# Side-chain replacements in a minibinder against a DUF6378 protein

The target was a DUF6378 domain-containing protein, possibly a single domain of it. Its site was a largely helical surface, with aromatic and aliphatic side chains bordered by polar and charged ones.

Target sequence: MASKHIEILKEAEKIVSNSREKAYGNKLANHTNIAKLWSAYLDIGISPKEVAMMMCLLKIARTKLGEYHPDNYVDLVGYGAIAGELADKTEKQLDFDLGLTDPD

Starting sequence of the 83-residue minibinder: SDREELLRFFLDKYEVLKILARAKRRRNPGGAAEVLEGLARSAAEMRRLFIAAAEELDGPPSDEDLAEVARAQREIVDDFRRQ

Co-folded model of the target and the binder:
Amino acid sequence: MASKHIEILKEAEKIVSNSREKAYGNKLANHTNIAKLWSAYLDIGISPKEVAMMMCLLKIARTKLGEYHPDNYVDLVGYGAIAGELADKTEKQLDFDLGLTDPD
Amino acid sequence: SDREELLRFFLDKYEVLKILARAKRRRNPGGAAEVLEGLARSAAEMRRLFIAAAEELDGPPSDEDLAEVARAQREIVDDFRRQ
């Protein structure tokens, strides 16, 4: 029987799973669009990874409100995974632009 | 559902934008009107992004979902004015 921490990981996996390819791709694209919008508003460079990281910070802050809401922990794990995906895509794109790696 | 996740995604983003606006105001003493104007514009653009994302997913948002987003948009401005 899975313990609670495994349940949280499994639920986060469902949220970011490729079995919902349209919804997952939609989430990644929206991080890019939000990053552009907030960069313009704040007059600083905000990357899509940083949008996901700010979502992580929001979920961390919500755990301070006193009531236990397991969705905050599930969402924290999910946004962390999205942030890692966006960071990885950024590194691969930069390497490609500079000619440092092949595309595989 | 995917629609419920999309709505929650954007409502959470409005909460973050509200926090960012407070920080921008503190860094621009005397510029509150300009910060508010930009905030209102940014909140409106986020609503357009929500509608576009819903269309890409499976069609226009429900009236109830649009009302939720409109409420978040109004609250972000009202919160700023209360500062």
């Amino acid at each position: 029987m899975a313990s609670k921490h495994i349940e949280i990981l499994k639920e986060a996996e469902k949220i970011v799973s490729n079995s919902r390819e349209k919804a997952y791709g939609n989430k990644l694209a929206n991080h890019t669009n939000i990053a552009k919008l907030w960069s313009a508003y704040l007059d600083i460079g905000i990357s899509p990874k940083e949008v996901a990281m700010m979502m992580c910070l929001l979920k961390i802050a919500r755990t301070k409100l006193g009531e236990y809401h397991p969705d905050n922990y599930v969402d924290l794990v999910g946004y962390g995974a999205i942030a890692g995906e966006l960071a990885d895509k950024t590194e691969k794109q930069l390497d490609f632009d500079l000619g440092l790696t092949d595309p595989d | 559902s995917d629609r419920e996740e999309l709505l929650r995604f954007f409502l959470d983003k409005y909460e973050v934008l509200k926090i960012l606006a407070r920080a921008k105001r503190r860094r621009n003493p005397g510029g509150a009107a300009e910060v508010l104007e930009g905030l209102a514009r940014s909140a409106a653009e986020m609503r357009r992004l929500f509608i576009a994302a819903a269309e890409e997913l499976d069609g226009p948002p429900s009236d109830e979902d649009l009302a939720e987003v409109a409420r978040a948009q109004r609250e972000i401005v009202d919160d700023f004015r209360r500062q």

The binder met the site with its first and second helices. Every structure and outcome described here was computed, and none was measured. Each step made one or more replacements in the running best, initially the starting design. Residues belong to the binder unless assigned to the target.

1. Y14F removed a hydroxyl from a first-helix residue with no steady target contact. It was predicted to leave the binder holding the target less tightly. F14 made no steady contact either, while the salt bridge from E5 to target K27 and the packing of M46 on target L37 disappeared. Any effect was presumably indirect.

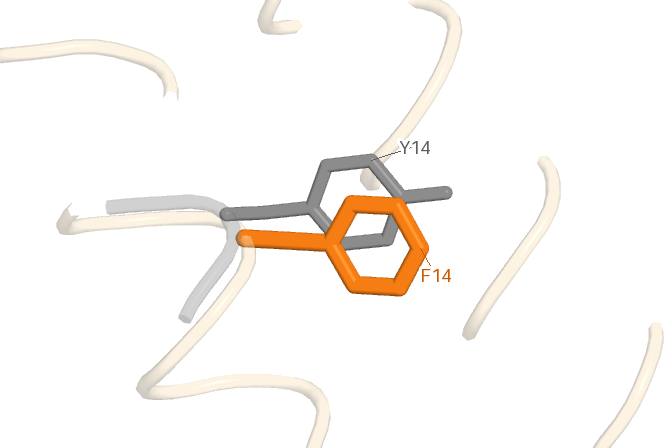
Close-up of Y14F, with the old side chain gray and the new one orange; target residues, blue in these close-ups, are too distant to appear. Here and below, any dashes link polar atoms that lie close in one sampled model; the text follows the consensus of the predictions, so the two can differ.

2. D58G replaced a second-helix aspartate that had no lasting contact with the target. Predicted binding suffered. The glycine also stayed clear, so the contacts offered no explanation, although its flexibility may have loosened the end of the helix.

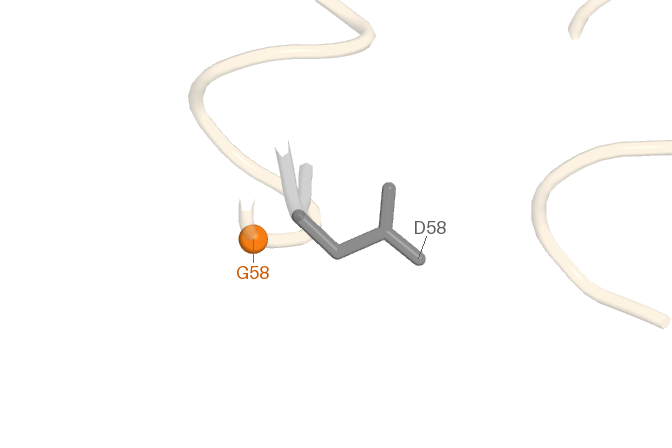
Close-up of D58G, with no target residue near enough to draw.

3. D12H changed a first-helix aspartate that formed salt bridges with target K59 and R62, lay against target M55 and L58, and sat near the like charge of target D75. This form was predicted to perform far worse than the running best. The histidine packed against and hydrogen-bonded to target K59 and Y79, giving up the salt bridges and the old packing. A rigid ring may have fitted poorly among these charged groups.

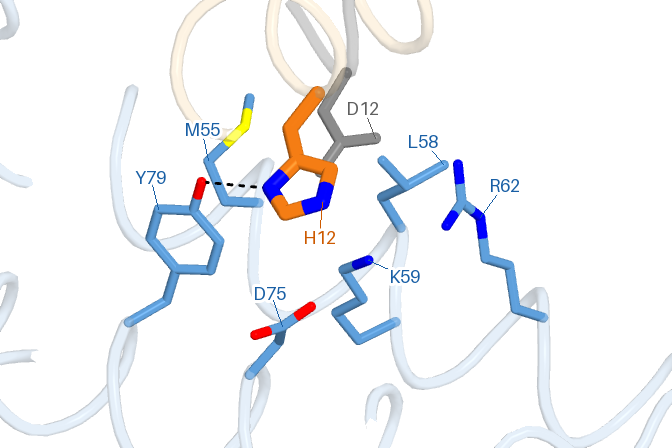
Close-up of D12H with target M55, L58, K59, R62, D75 and Y79.

4. L6T and L17I came together in the first helix, where L6 grazed target N26 and N30 and L17 rested on target W38 and Y41. The pair reduced predicted binding. T6 had no steady contact, while I17 kept both aromatic partners. Both new residues branch at the beta carbon, which helices tend to dislike, but neither could be blamed individually.

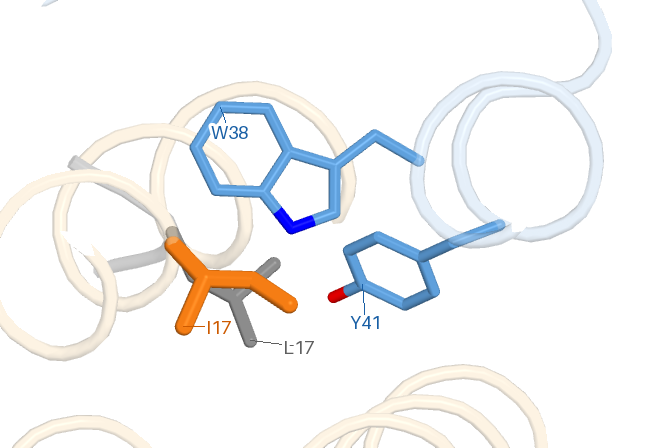
Close-up of L17I with target W38 and Y41.

5. L39F and E56L altered the second helix, where L39 lay on target Y41 and E56 hydrogen-bonded to target N26. The variant was expected to bind far less avidly than the running best. It could not be placed reliably on the target, so there were no new contacts to interpret. Crowding at 39 or the loss of a polar group at 56 might have contributed.

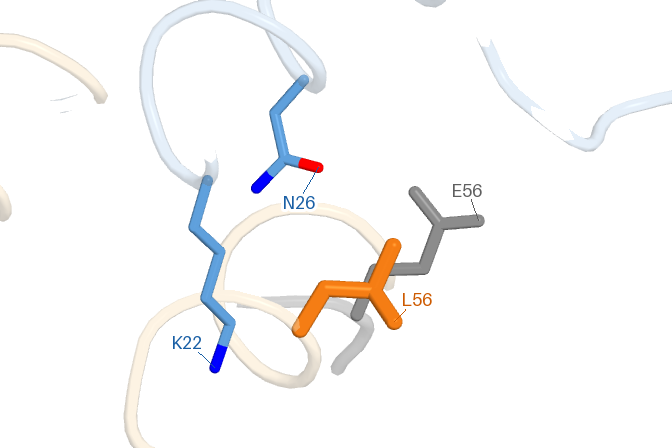
Close-up of E56L with target K22 and N26.

6. A40I enlarged a second-helix residue that made no steady contact with the target. It was predicted to tighten binding, and the variant became the running best. I40 also stayed off the target, but K13 gained packing on target H31, and M46 on target I34. The isoleucine may have adjusted how the binder's own helices sat together.

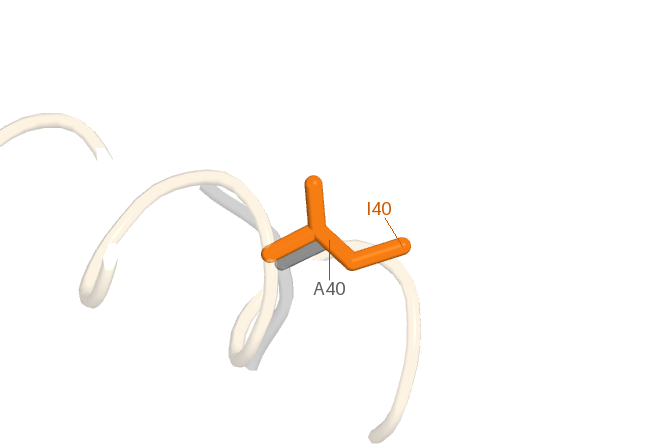
Close-up of A40I, with no target residue within drawing range.

7. S42V replaced a second-helix serine that only brushed target L37 and Y41. Predicted binding improved, and the valine was carried forward. It settled against target Y41, although M46 lost contact with target I34 and L37. A nonpolar side chain plausibly suited the tyrosine ring better than a small hydroxyl had.

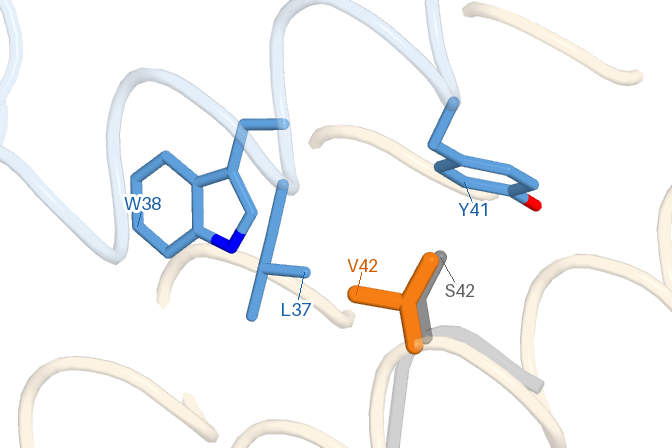
Close-up of S42V with target L37, W38 and Y41.

8. R8K and L20F changed the first helix. R8 paired with target D75 near the like charge of target K59, and L20 nestled against target W38, L42 and M54. This form was predicted to perform worse than the running best. K8 kept the salt bridge and F20 the same partners, but V16, L17 and K24 lost their packing on target M54, W38 and L42, respectively. The ring may have displaced its neighbors, though the lysine could also have been responsible.

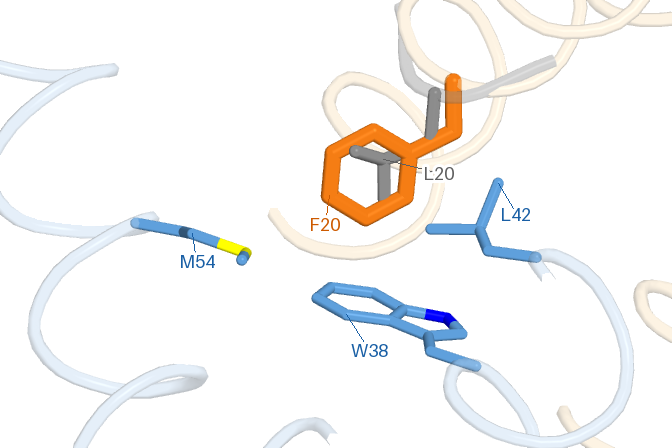
Close-up of L20F with target W38, L42 and M54.

9. E56Y and L57F put rings near the end of the second helix, where E56 hydrogen-bonded to target N26 and L57 touched target A23. They did essentially nothing to predicted binding and were not kept. Y56 lay against target K22 and N26, and F57 against target A23 and N26. The added packing may have offset the lost hydrogen bond.

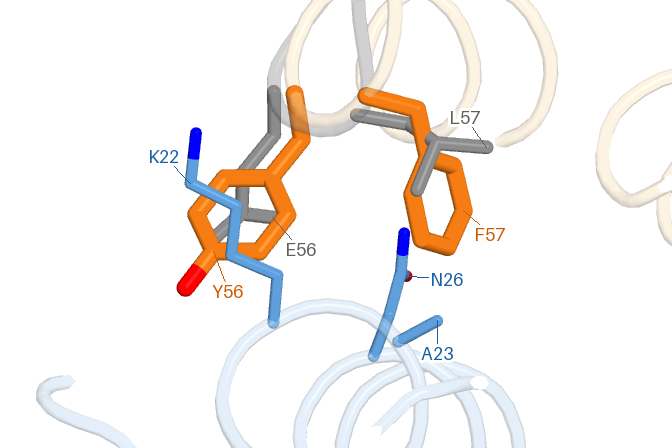
Close-up of E56Y and L57F with target K22, A23 and N26.

10. K13A and V35S were made together. K13, in the first helix, reached across target H31, I34, W38, V51 and M55, while V35, in the second, made a backbone hydrogen bond with target Y41. The variant was predicted to bind more avidly, and it became the running best. S35 kept that bond, and A13 touched only target W38. F9 gained packing on target I34 and M55, and A21 on target Y41. Removing a long, charged side chain from mostly nonpolar surroundings may have let the helix seat better, but the serine's share was not separable.

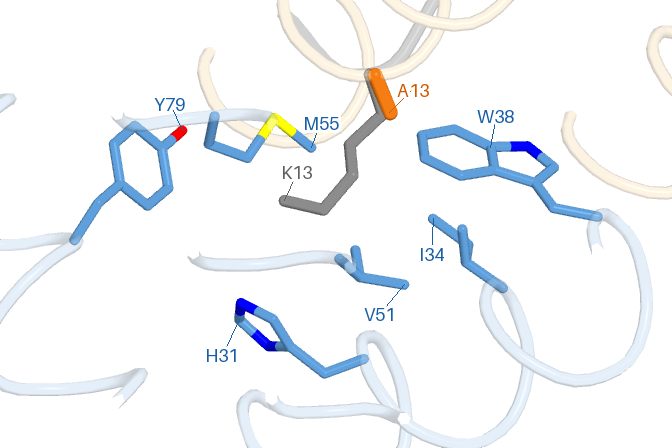
Close-up of K13A with target H31, I34, W38, V51, M55 and Y79.

11. L39M and L49F replaced second-helix leucines, the former lying on target Y41 and the latter on target N33 and L37. As modelled, the binder held on about as tightly, and the running best stood. Both new residues kept the old partners, although L17 and M46 slipped off target W38. These positions appeared to allow some variety in hydrophobic shape.

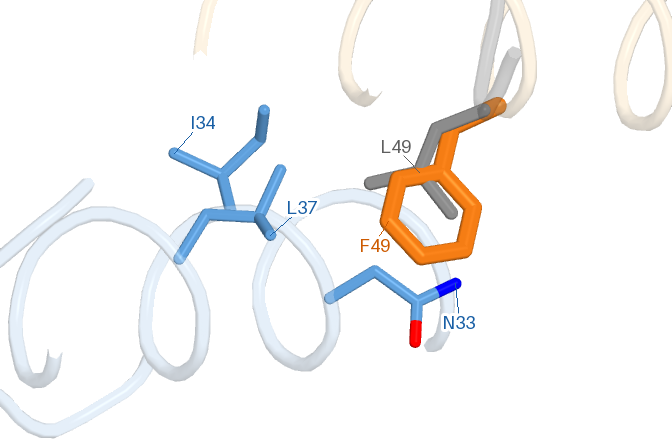
Close-up of L49F with target N33, I34 and L37.

12. L17M and A53G changed the first-helix leucine on target W38 and Y41 and a second-helix alanine with a backbone hydrogen bond to target N26. Predicted binding was essentially unaffected, and neither was retained. M17 covered the same rings, and G53 preserved the bond, which needed no side chain.

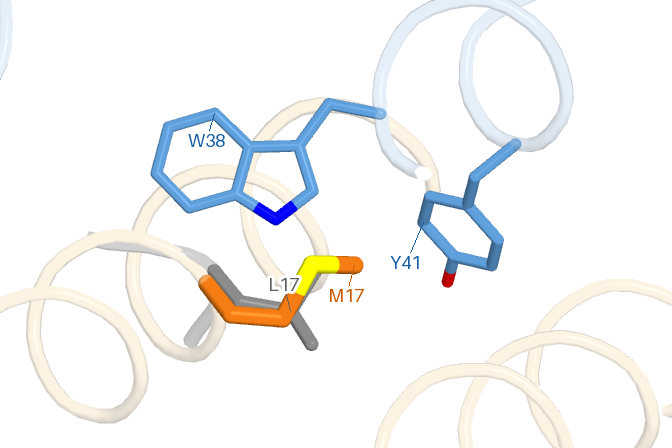
Close-up of L17M with target W38 and Y41.

13. L20R introduced a charge where the leucine contacted target W38, L42 and M54. This form was predicted to perform on a par with the running best, which stayed in place. R20 left target W38 but still touched target L42 and M54, presumably through its aliphatic stem. A new salt bridge from E15 to target R62 may have offered some compensation.

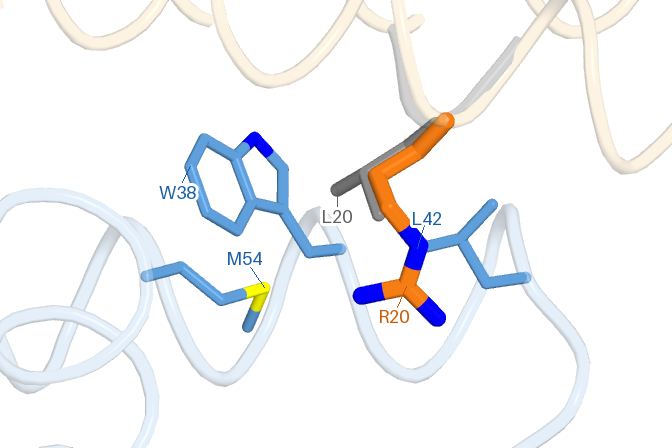
Close-up of L20R with target W38, L42 and M54.

14. A13W put a large ring in place of the alanine touching target W38. It reduced predicted binding. W13 spread over target N30, H31, I34, W38, V51 and M55, while F9 lost target N30, I34 and M55. The tryptophan seemed to take the space F9 had used, so its broad contact came at a neighbor's expense.

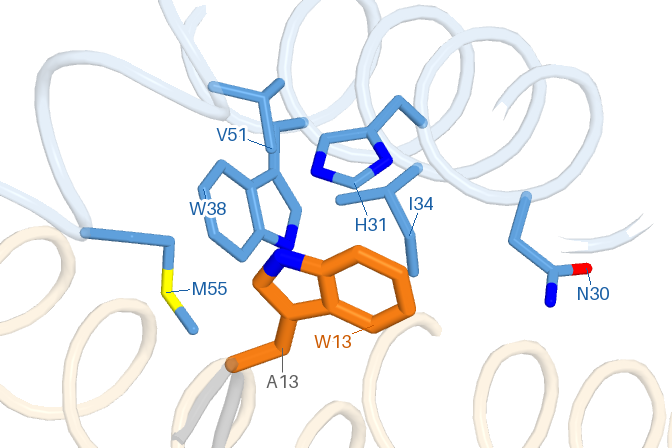
Close-up of A13W with target N30, H31, I34, W38, V51 and M55.

15. F9Y and V16M altered the first helix, where F9 sat against target N30, H31, I34 and M55, and V16 against target W38, M54 and L58. The variant was expected to bind about as well as the running best and was set aside. Y9 added target Y79 to the old partners, while M16 lost target L58. These changes may have balanced out.

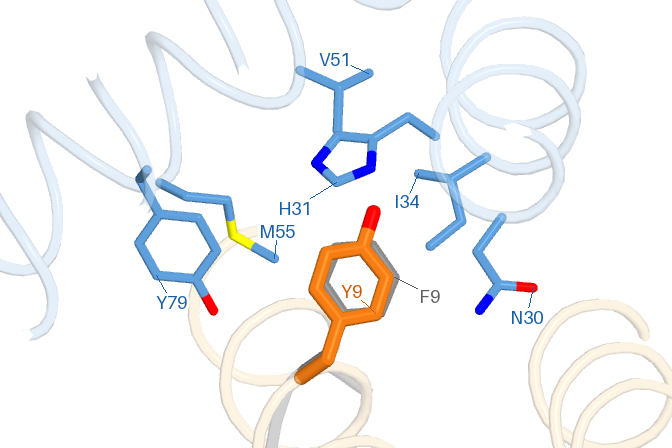
Close-up of F9Y with target N30, H31, I34, V51, M55 and Y79.

16. L17M was now tried alone, again replacing the leucine on target W38 and Y41. It left computed binding about as tight, and the leucine stayed. The methionine reached both rings, though M46 lost target W38. Either flexible hydrophobic side chain seemed adequate here.

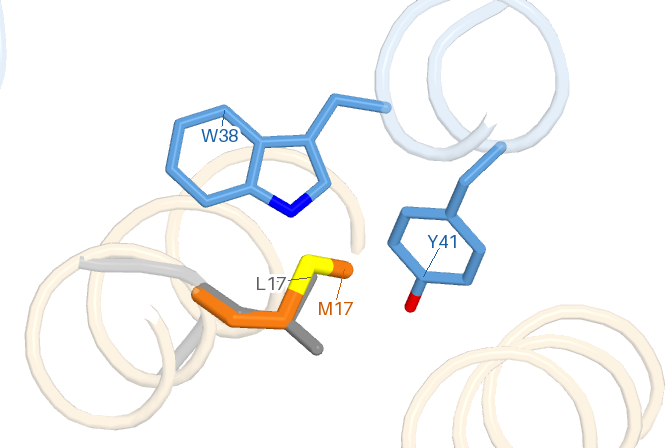
Close-up of L17M beside target W38 and Y41.

17. D12Q neutralized the aspartate, which now bridged to target K59 and R62, hydrogen-bonded to target Y79 and touched target L58, still close to target D75. Predicted binding was about the same, so the aspartate remained. Q12 hydrogen-bonded to target D75 and Y79 and packed on target M55 and L58. The salt bridges thus appeared replaceable, perhaps because the amide turned a repulsion into a hydrogen bond while keeping the packing that histidine had lost.

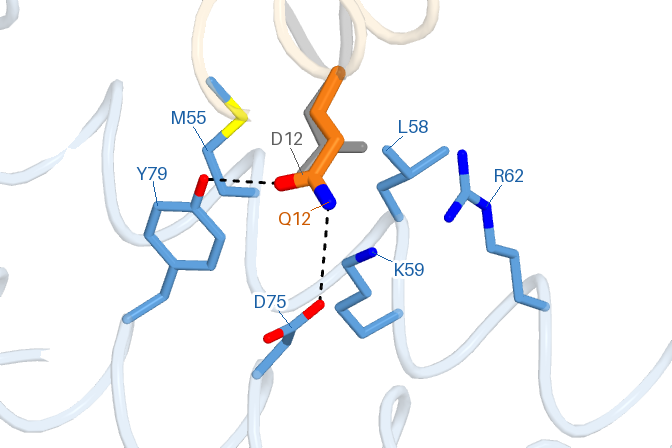
Close-up of D12Q with target M55, L58, K59, R62, D75 and Y79.

18. L6I and V42L changed the first-helix leucine skimming target N26 and N30 and the second-helix valine on target Y41. This form was predicted to perform on a par with the running best and was not adopted. I6 just reached target N26. L42 extended to target L37 and W38 as well as Y41, but A21 lost target Y41 and M46 lost target W38, suggesting that the packing had merely been redistributed.

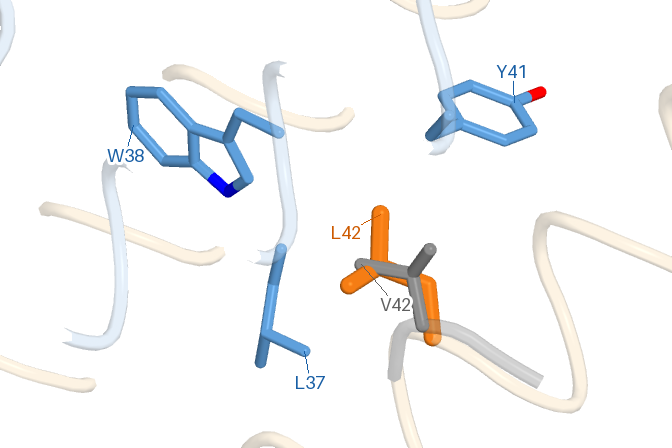
Close-up of V42L with target L37, W38 and Y41.

The best design overall came from step 10 and carried K13A, V35S, A40I and S42V. It was predicted to bind far better than the starting design, with a confidently modelled interface.

Final sequence: SDREELLRFFLDAYEVLKILARAKRRRNPGGAAESLEGLIRVAAEMRRLFIAAAEELDGPPSDEDLAEVARAQREIVDDFRRQ

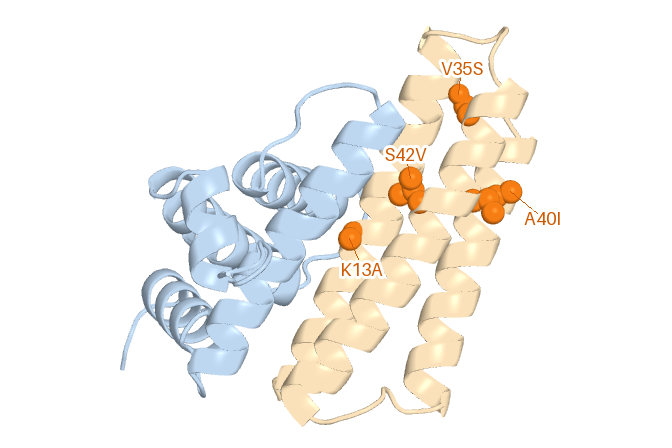
The final complex, with the target pale blue, the binder pale orange and the side chains that differ from the start as orange spheres.

For this target, the predictions favored hydrophobic cover over its W38, Y41 and neighboring aliphatic residues, supplied by binder V16, L17, L20, L39, V42 and M46. They favored an aromatic ring at binder position 9, against target N30, H31, I34 and M55, with a small residue at 13 to leave it room. Position 42 did better nonpolar than as serine, and position 40 did better as isoleucine despite staying off the target. At the charged patch formed by target K59, R62 and D75, binder position 12 accepted aspartate or glutamine, with R8 pairing with target D75 nearby.

The predictions argued against histidine at 12, tryptophan at 13, phenylalanine at 14 and glycine at 58, and against the pairs L6T with L17I, R8K with L20F, and especially L39F with E56L. Larger side chains that mainly took contacts from their neighbors brought no predicted gain.